Designing a nanobody against the nucleoid-associated protein HRbin17_00113

The surface covered by the nanobody lay mostly along a helix of its target, the bacterial nucleoid-associated protein HRbin17_00113. This helix displayed leucines and valines, with a cluster of acidic side chains toward one end and arginines toward the other. Beside it sat a glycine-rich loop between short strands. All structures and outcomes described here were predicted by computation, and none was measured in an experiment.

Target sequence: MLPSSLQQLLGKHFLRWQEQAQKMAERLQTMRLEGQAGGGQVRAIVTGTGELLEIHIDPQLLMPENHDLLEDLIVVAVRDAVRQAEETQRQQFQEMLGQLPLGGLFGLGR

Starting nanobody sequence: DVQLQESGGGLVQAGGSLRLSCAASGSIDGFEIMGWWRQAPGKEREFVARIRKDGYTALADSVKGRFTISIDSAENTLALQMNRLKPEDTAVYYCFAITTGLYWGQGTQVTVSS

The predicted pose of the binder on its target:
């Protein structure tokens, strides 16, 4: 069982953490990140949370013989965009942890 | 700067088998998608098979059940096993790879005789 003074400190930091997490989620949702494939022939736009918003296709790919190539390029562009969202989320989370007074309480960083 | 080189093409009788290989100058594990396209004389290129980084594969309907695509990470190669070959499979077979760029090999001839 934790001492009452430590329980009170942890409760206070938990509320602050919730506020920072909400701010982070809102920032991520407003971000626009671009992935691309085939030297930019396909571009995908996602939010910082990874929600796909737009696909942009070079009109030269809109020929019937390019059907399977186009599908492959779309997959790669979307995956590229989602990876950028995942990296952005990781960076935002690390920044959020750096703003909280949790380091002395837990002893070991991660 | 990425180079792809096909091998394993040749002449085979109908009903026979061939195995194509594609070697890459860089690590094959770095590509999002690899696969094979083919082009018969006077025809447009057509998709044959693809394999994704996670191992998911797709094949053209015309080759399903006869062709298998695989990656050998130890040898850093992509392979296409072609069984029960038909004269209609006669074509130049091209290896391709997709990252943010798109790369093609020089092609290897496959000829299937009656």
């Amino acid at each position: 069982m934790l001492p009452s003074s430590l329980q009170q400190l942890l409760g206070k930091h938990f509320l602050r953490w919730q506020e920072q997490a909400q701010k982070m989620a809102e920032r991520l949702q407003t971000m626009r990140l671009e992935g691309q494939a085939g030297g930019g022939q396909v571009r995908a736009i996602v939010t910082g949370t990874g929600e796909l918003l737009e696909i942009h296709i070079d009109p030269q790919l809109l020929m019937p013989e390019n059907h399977d190539l186009l599908e492959d390029l779309i997959v790669v562009a979307v995956r590229d965009a989602v990876r950028q969202a995942e990296e952005t989320q990781r960076q935002q989370f690390q920044e959020m942890l750096g703003q909280l007074p949790l380091g002395g309480l837990f002893g070991l960083g991660r | 700067d990425v180079q792809l080189q096909e091998s394993g093409g040749g002449l085979v009788q109908a009903g026979g088998s061939l195995r194509l290989s594609c070697a890459a100058s860089g690590s094959i594990d770095g590509f999002e998608i690899m696969g094979w396209w083919r082009q018969a004389p006077g025809k447009e290129r057509e998709f044959v098979a693809r394999i994704r980084k996670d191992g998911y594969t797709a094949l053209a309907d015309s080759v399903k059940g006869r062709f298998t695509i695989s990656i050998d990470s130890a040898e850093n190669t992509l392979a296409l096993q072609m069984n029960r070959l038909k004269p209609e499979d006669t074509a130049v077979y091209y290896c391709f790879a997709i990252t943010t760029g798109l790369y093609w090999g020089q092609g290897t001839q496959v000829t299937v005789s009656s």

Residues were numbered sequentially along each chain, without an antibody numbering scheme. In the starting model, binder E32 in CDR1 formed salt bridges with target R79 and R83, and binder R50 in CDR2 did so with target D68 and D72. The binder's I33, W37, F47, I98 and L102 rested against the helix, while its T100 in CDR3 made backbone-to-backbone hydrogen bonds with target G38 and G39. Each candidate was compared with the baseline, meaning the best design up to that point.

The first candidate, T100D+G101R in CDR3, was predicted to weaken binding. Binder T100 had been bonded to the target's glycine-rich loop, with G101 just grazing it. The candidate could not be placed reliably on the target, so its contacts were unknown. Charge or bulk may have disturbed the close approach of the backbones, and the starting design remained the baseline.

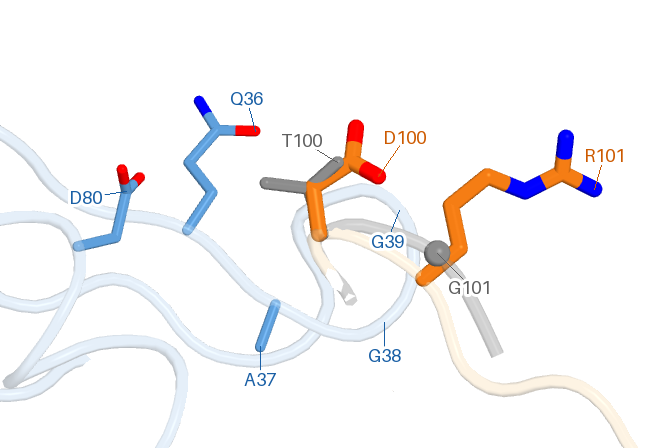
T100D+G101R is shown near target Q36, A37, G38, G39 and D80, with old side chains in gray, new ones in orange and target residues in blue. The close-ups each come from a single predicted structure, whose polar contacts are dashed; the description keeps to bonds found in a majority of the models.

G101A+L102Y, also in CDR3, lowered the expected binding strength. Before the swaps, binder G101 had brushed target G38 and G39, and binder L102 had leaned on target L69. Both side chains grew, so crowding was plausible, but no trustworthy model of the complex emerged to show it. The pair was dropped.

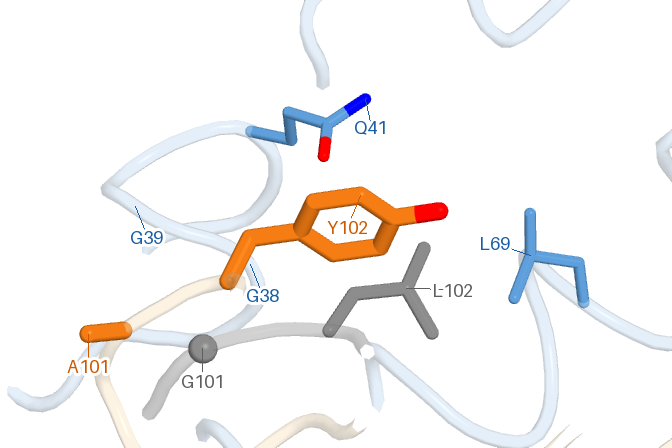
G101A+L102Y is shown with target G38, G39, Q41 and L69.

R52F in CDR2 was predicted to strengthen binding. The binder's arginine had held a positive charge close to target R79, whereas phenylalanine was neutral and only skimmed target V75. With so little new packing, relief of repulsion was the likelier explanation. This candidate became the baseline.

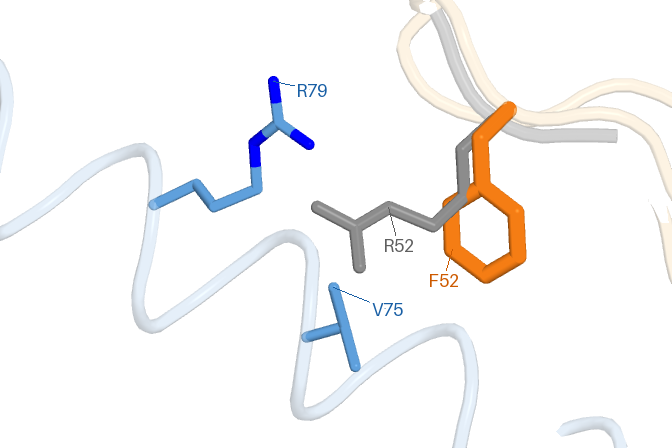
R52F is shown beside target V75 and R79.

At the same position, F52Q strengthened predicted binding further. Glutamine exchanged the faint touch on target V75 for a hydrogen bond to target R79, although binder R50 lost a hydrogen bond to the backbone of target D68. An uncharged amide can accept a hydrogen bond from arginine, so the swap probably made a useful partner of a once repulsive neighbor. Q52 was carried forward.

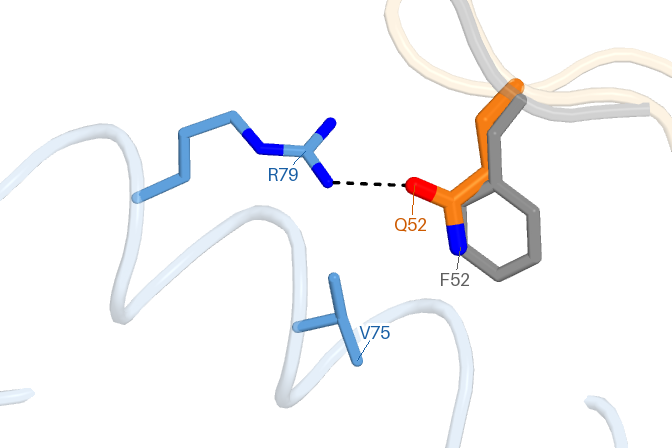
F52Q appears with target V75 and R79.

K53R, next along CDR2, left predicted binding about the same. Lysine had made no lasting contact, and arginine brought its positive charge near target R83. That proximity offered no attraction and apparently cost little. The baseline kept K53.

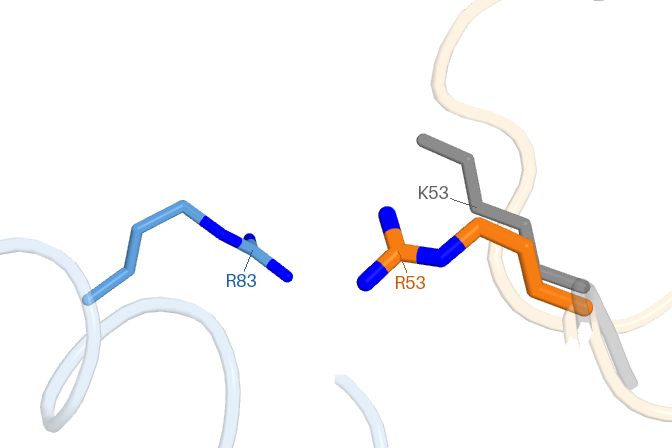
K53R is shown near target R83.

For G101Y+L102D in CDR3, the prediction was much weaker binding. A large ring replaced the binder glycine next to target G38 and G39, and a carboxylate replaced the binder leucine on target L69. No dependable placement was found. Crowding at the loop and a charge facing a hydrophobic surface were both possible causes, and neither swap was kept.

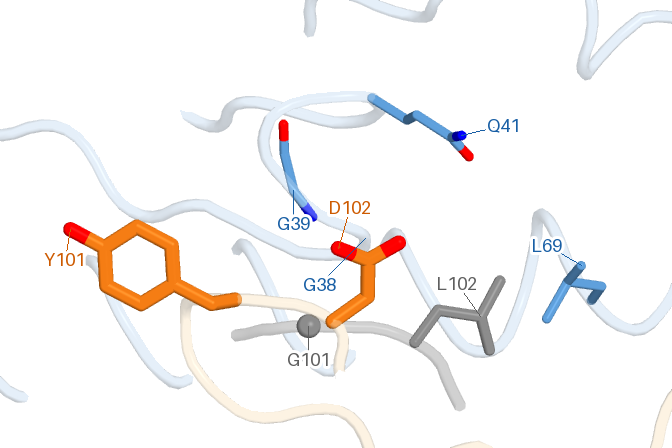
G101Y+L102D is drawn with target G38, G39, Q41 and L69.

A58K+T99N was predicted to strengthen binding. In CDR2, binder A58 had lacked a steady partner, but the longer lysine formed salt bridges with target D68 and E71. In CDR3, binder N99 kept threonine's light contacts with target A37, G38 and V76 and also grazed target Q36. Charge pairing at the acidic end of the helix was an appealing explanation, though the swaps came together and neither could take sole credit. Both entered the baseline.

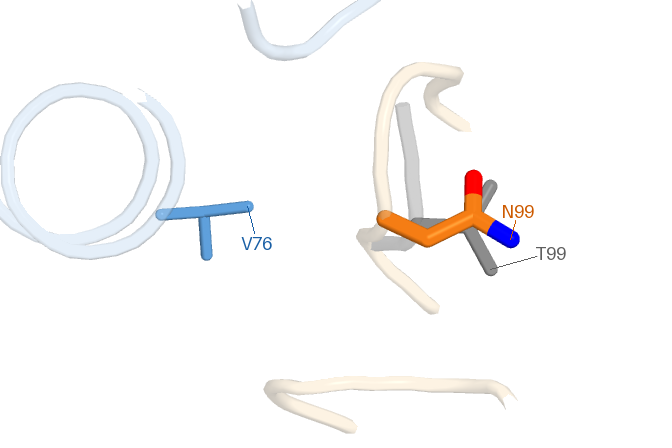
T99N is shown with target V76.

N99G in CDR3 weakened binding in the prediction. Glycine still lay lightly against target A37, G38 and V76 but no longer reached target Q36. So small a change in contacts explained little, although glycine's flexibility may have loosened the binder loop. N99 stayed.

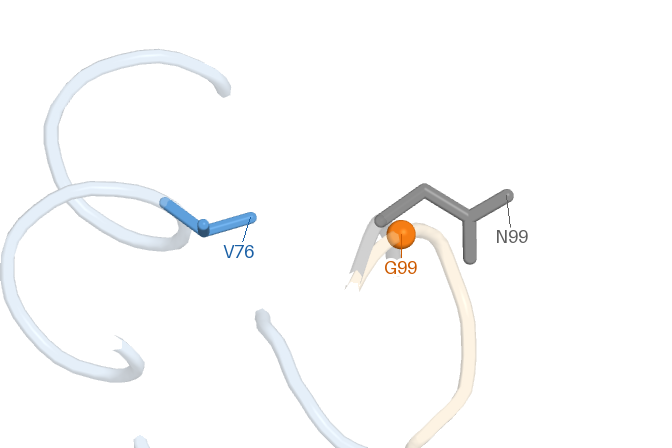
N99G is shown beside target V76.

Tried on the updated baseline, K53R made no appreciable difference to predicted binding. This time neither lysine nor arginine engaged the target steadily, which fitted a position at the edge of the interface. The swap was set aside.

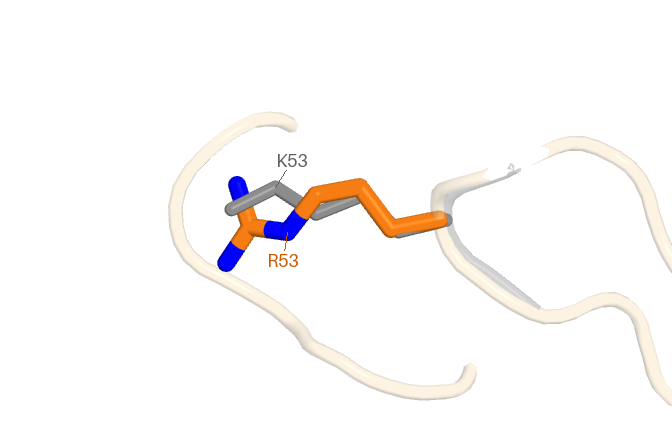
K53R is shown with no target residue close enough to draw.

T100D+L102Q in CDR3 was predicted to weaken binding greatly. Binder D100 preserved the backbone hydrogen bonds to target G38 and G39. Binder L102 had by now been resting on target G38 as well as L69, and glutamine kept L69, lost G38 and added a hydrogen bond to target Q41. These contacts hardly accounted for so large a loss. One possibility was the cost of stripping water from more polar side chains, which a new hydrogen bond need not repay. The baseline stood.

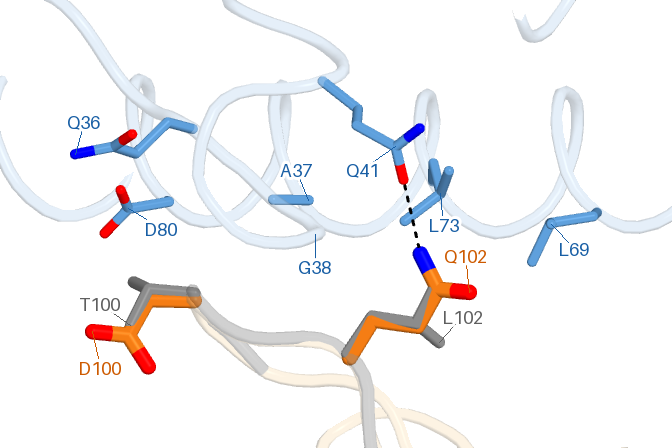
T100D+L102Q appears among target Q36, A37, G38, Q41, L69, L73 and D80.

With Y56L+F96L, modelled binding grew stronger. Binder position 56 in CDR2 had no stable contact before or after. At binder position 96 in CDR3, a glancing contact moved from target D72 to L69, while binder I98 stopped packing against target D72. The contacts did not explain the gain, nor show which swap mattered. Both were carried forward.

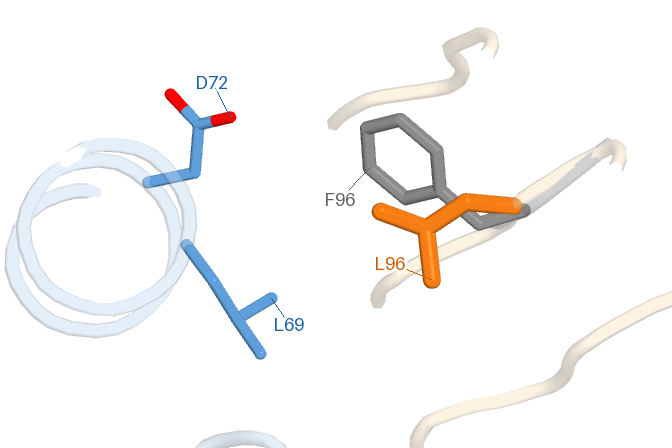
F96L is shown with target L69 and D72.

N99I+L102I in CDR3 sharply weakened predicted binding. Binder I99 retained only a faint touch on target V76, losing those on Q36, A37 and G38. Binder I102 stayed on target G38 but shifted from L69 to L73. Elsewhere, binder I33 came off target V76, and binder T100 lost both its packing on target Q36 and its backbone hydrogen bond to target G39. Isoleucine branches close to the backbone, so one or both swaps may have displaced the loop. The candidate was discarded.

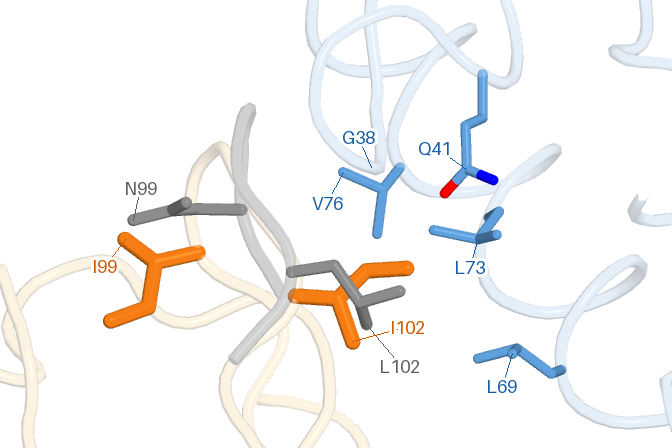
N99I+L102I is drawn with target G38, Q41, L69, L73 and V76.

Predicted binding was essentially unchanged by G30D+L56R. Neither binder position, in CDR1 and CDR2 respectively, held a persistent contact with either its old or its new side chain. The added charges presumably stayed in solvent, and the baseline did not change.

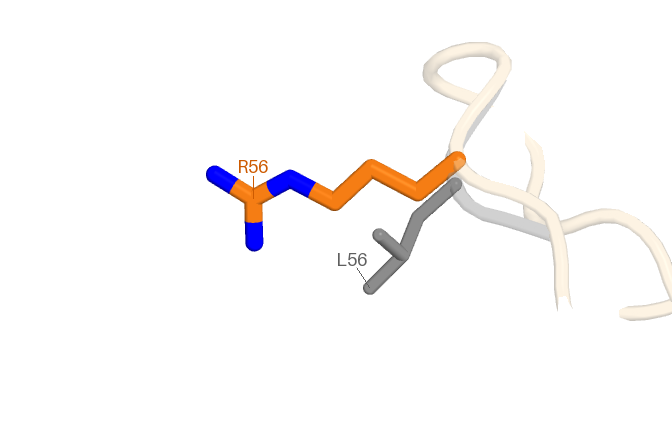
L56R is shown without target residues, as none lay near enough to draw.

I28V in CDR1 had little effect on expected binding. The swap shortened a binder side chain that had no regular contact with the target, and valine made none either. I28 was retained.

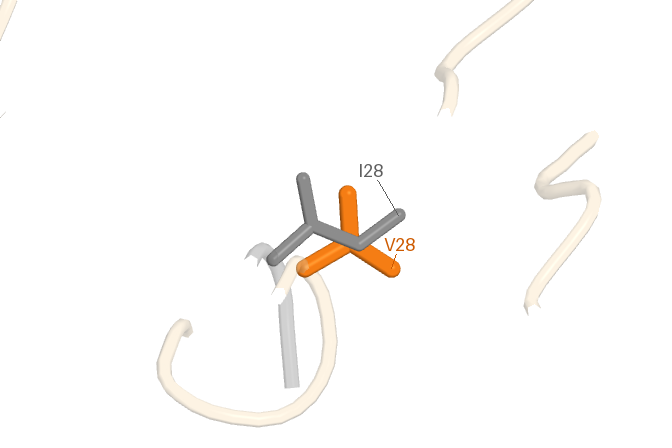
I28V appears with no target residue within drawing range.

N99M in CDR3 was predicted to weaken binding. Methionine brushed target Q36, A37, G38 and V76 just as asparagine had, but binder T100 lost its packing on target Q36. Together with the glycine result, this suggested that position 99 mattered through the shape of the loop more than through its own contacts. The baseline kept N99.

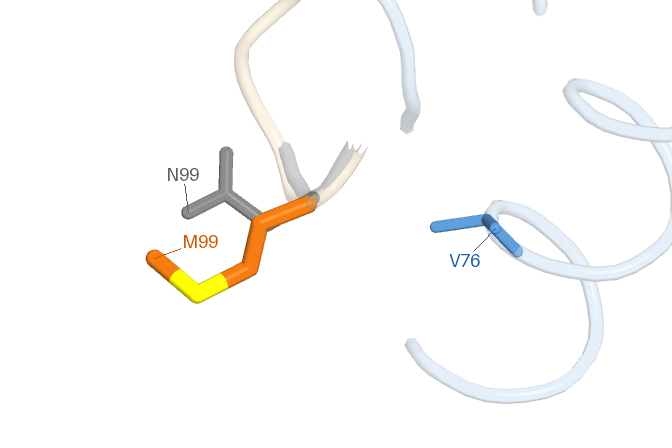
N99M is shown next to target V76.

On its own, L102Y in CDR3 gave weaker predicted binding. Tyrosine kept the contact with target G38, moved from target L69 to L73 and hydrogen bonded to target Q41. Binder I33 gained packing on target V75, while binder T100 lost it on target Q36. Leucine apparently fitted better between helix and loop, and the new contacts did not make up for replacing it. L102 remained.

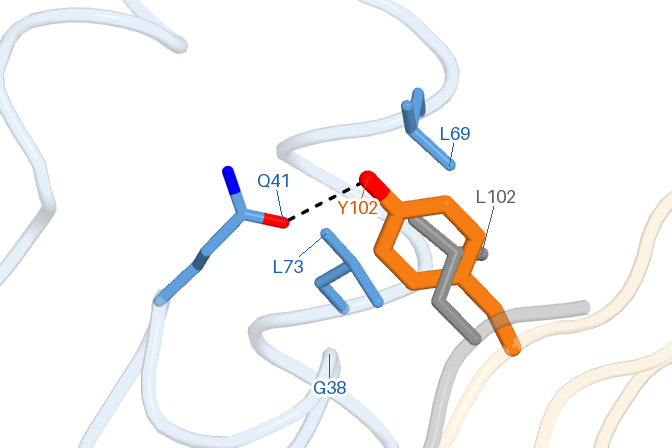
L102Y is shown with target G38, Q41, L69 and L73.

The best design overall carried R52Q+Y56L+A58K+F96L+T99N. It was predicted to bind far more strongly than the starting nanobody, and its interface was modelled with confidence.

Final nanobody sequence: DVQLQESGGGLVQAGGSLRLSCAASGSIDGFEIMGWWRQAPGKEREFVARIQKDGLTKLADSVKGRFTISIDSAENTLALQMNRLKPEDTAVYYCLAINTGLYWGQGTQVTVSS

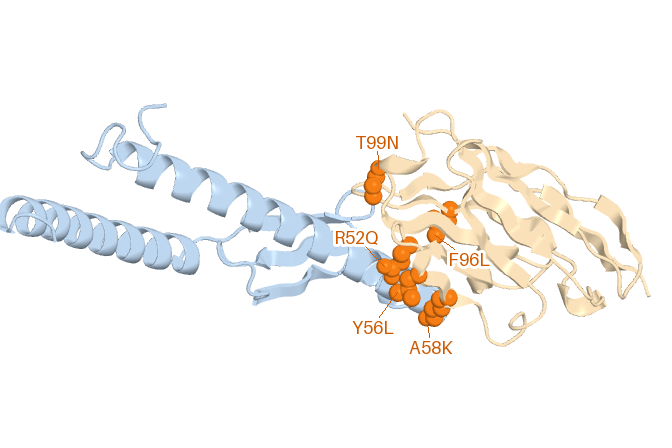
The whole final complex is shown with the target in pale blue, the binder in pale orange and the side chains that differ from the start as orange spheres.

The predictions favored a binder that matched the changing chemistry along the target helix. At the basic end, binder E32 paired with target R79 and R83, and the neutral amide of binder Q52 bonded to R79. At the acidic end, binder R50 paired with target D72, and binder K58 with target D68 and E71, while framework R45 hydrogen bonded to nearby target N66. Hydrophobic and aromatic binder residues supplied the packing: I33 on target D72 and V76, I98 on target L73 and V76, W37 on target D68 and L69, and F47 on target D68. Of these binder positions, only 52 and 58 were varied, so the case for the others rested on modelled contacts.

At the target's glycine-rich loop, the predictions favored keeping binder N99, T100, G101 and L102, which offered a modest polar side chain, backbone hydrogen bonds, minimal bulk and a leucine seated against target G38 and L69. Swaps tried at binder positions 28, 30 and 53 brought no evident benefit. The things to avoid were a positive charge facing target R79, glycine or methionine at binder position 99, tyrosine at 102 and, judging from paired swaps, added charge, bulk or branching across binder positions 99 to 102.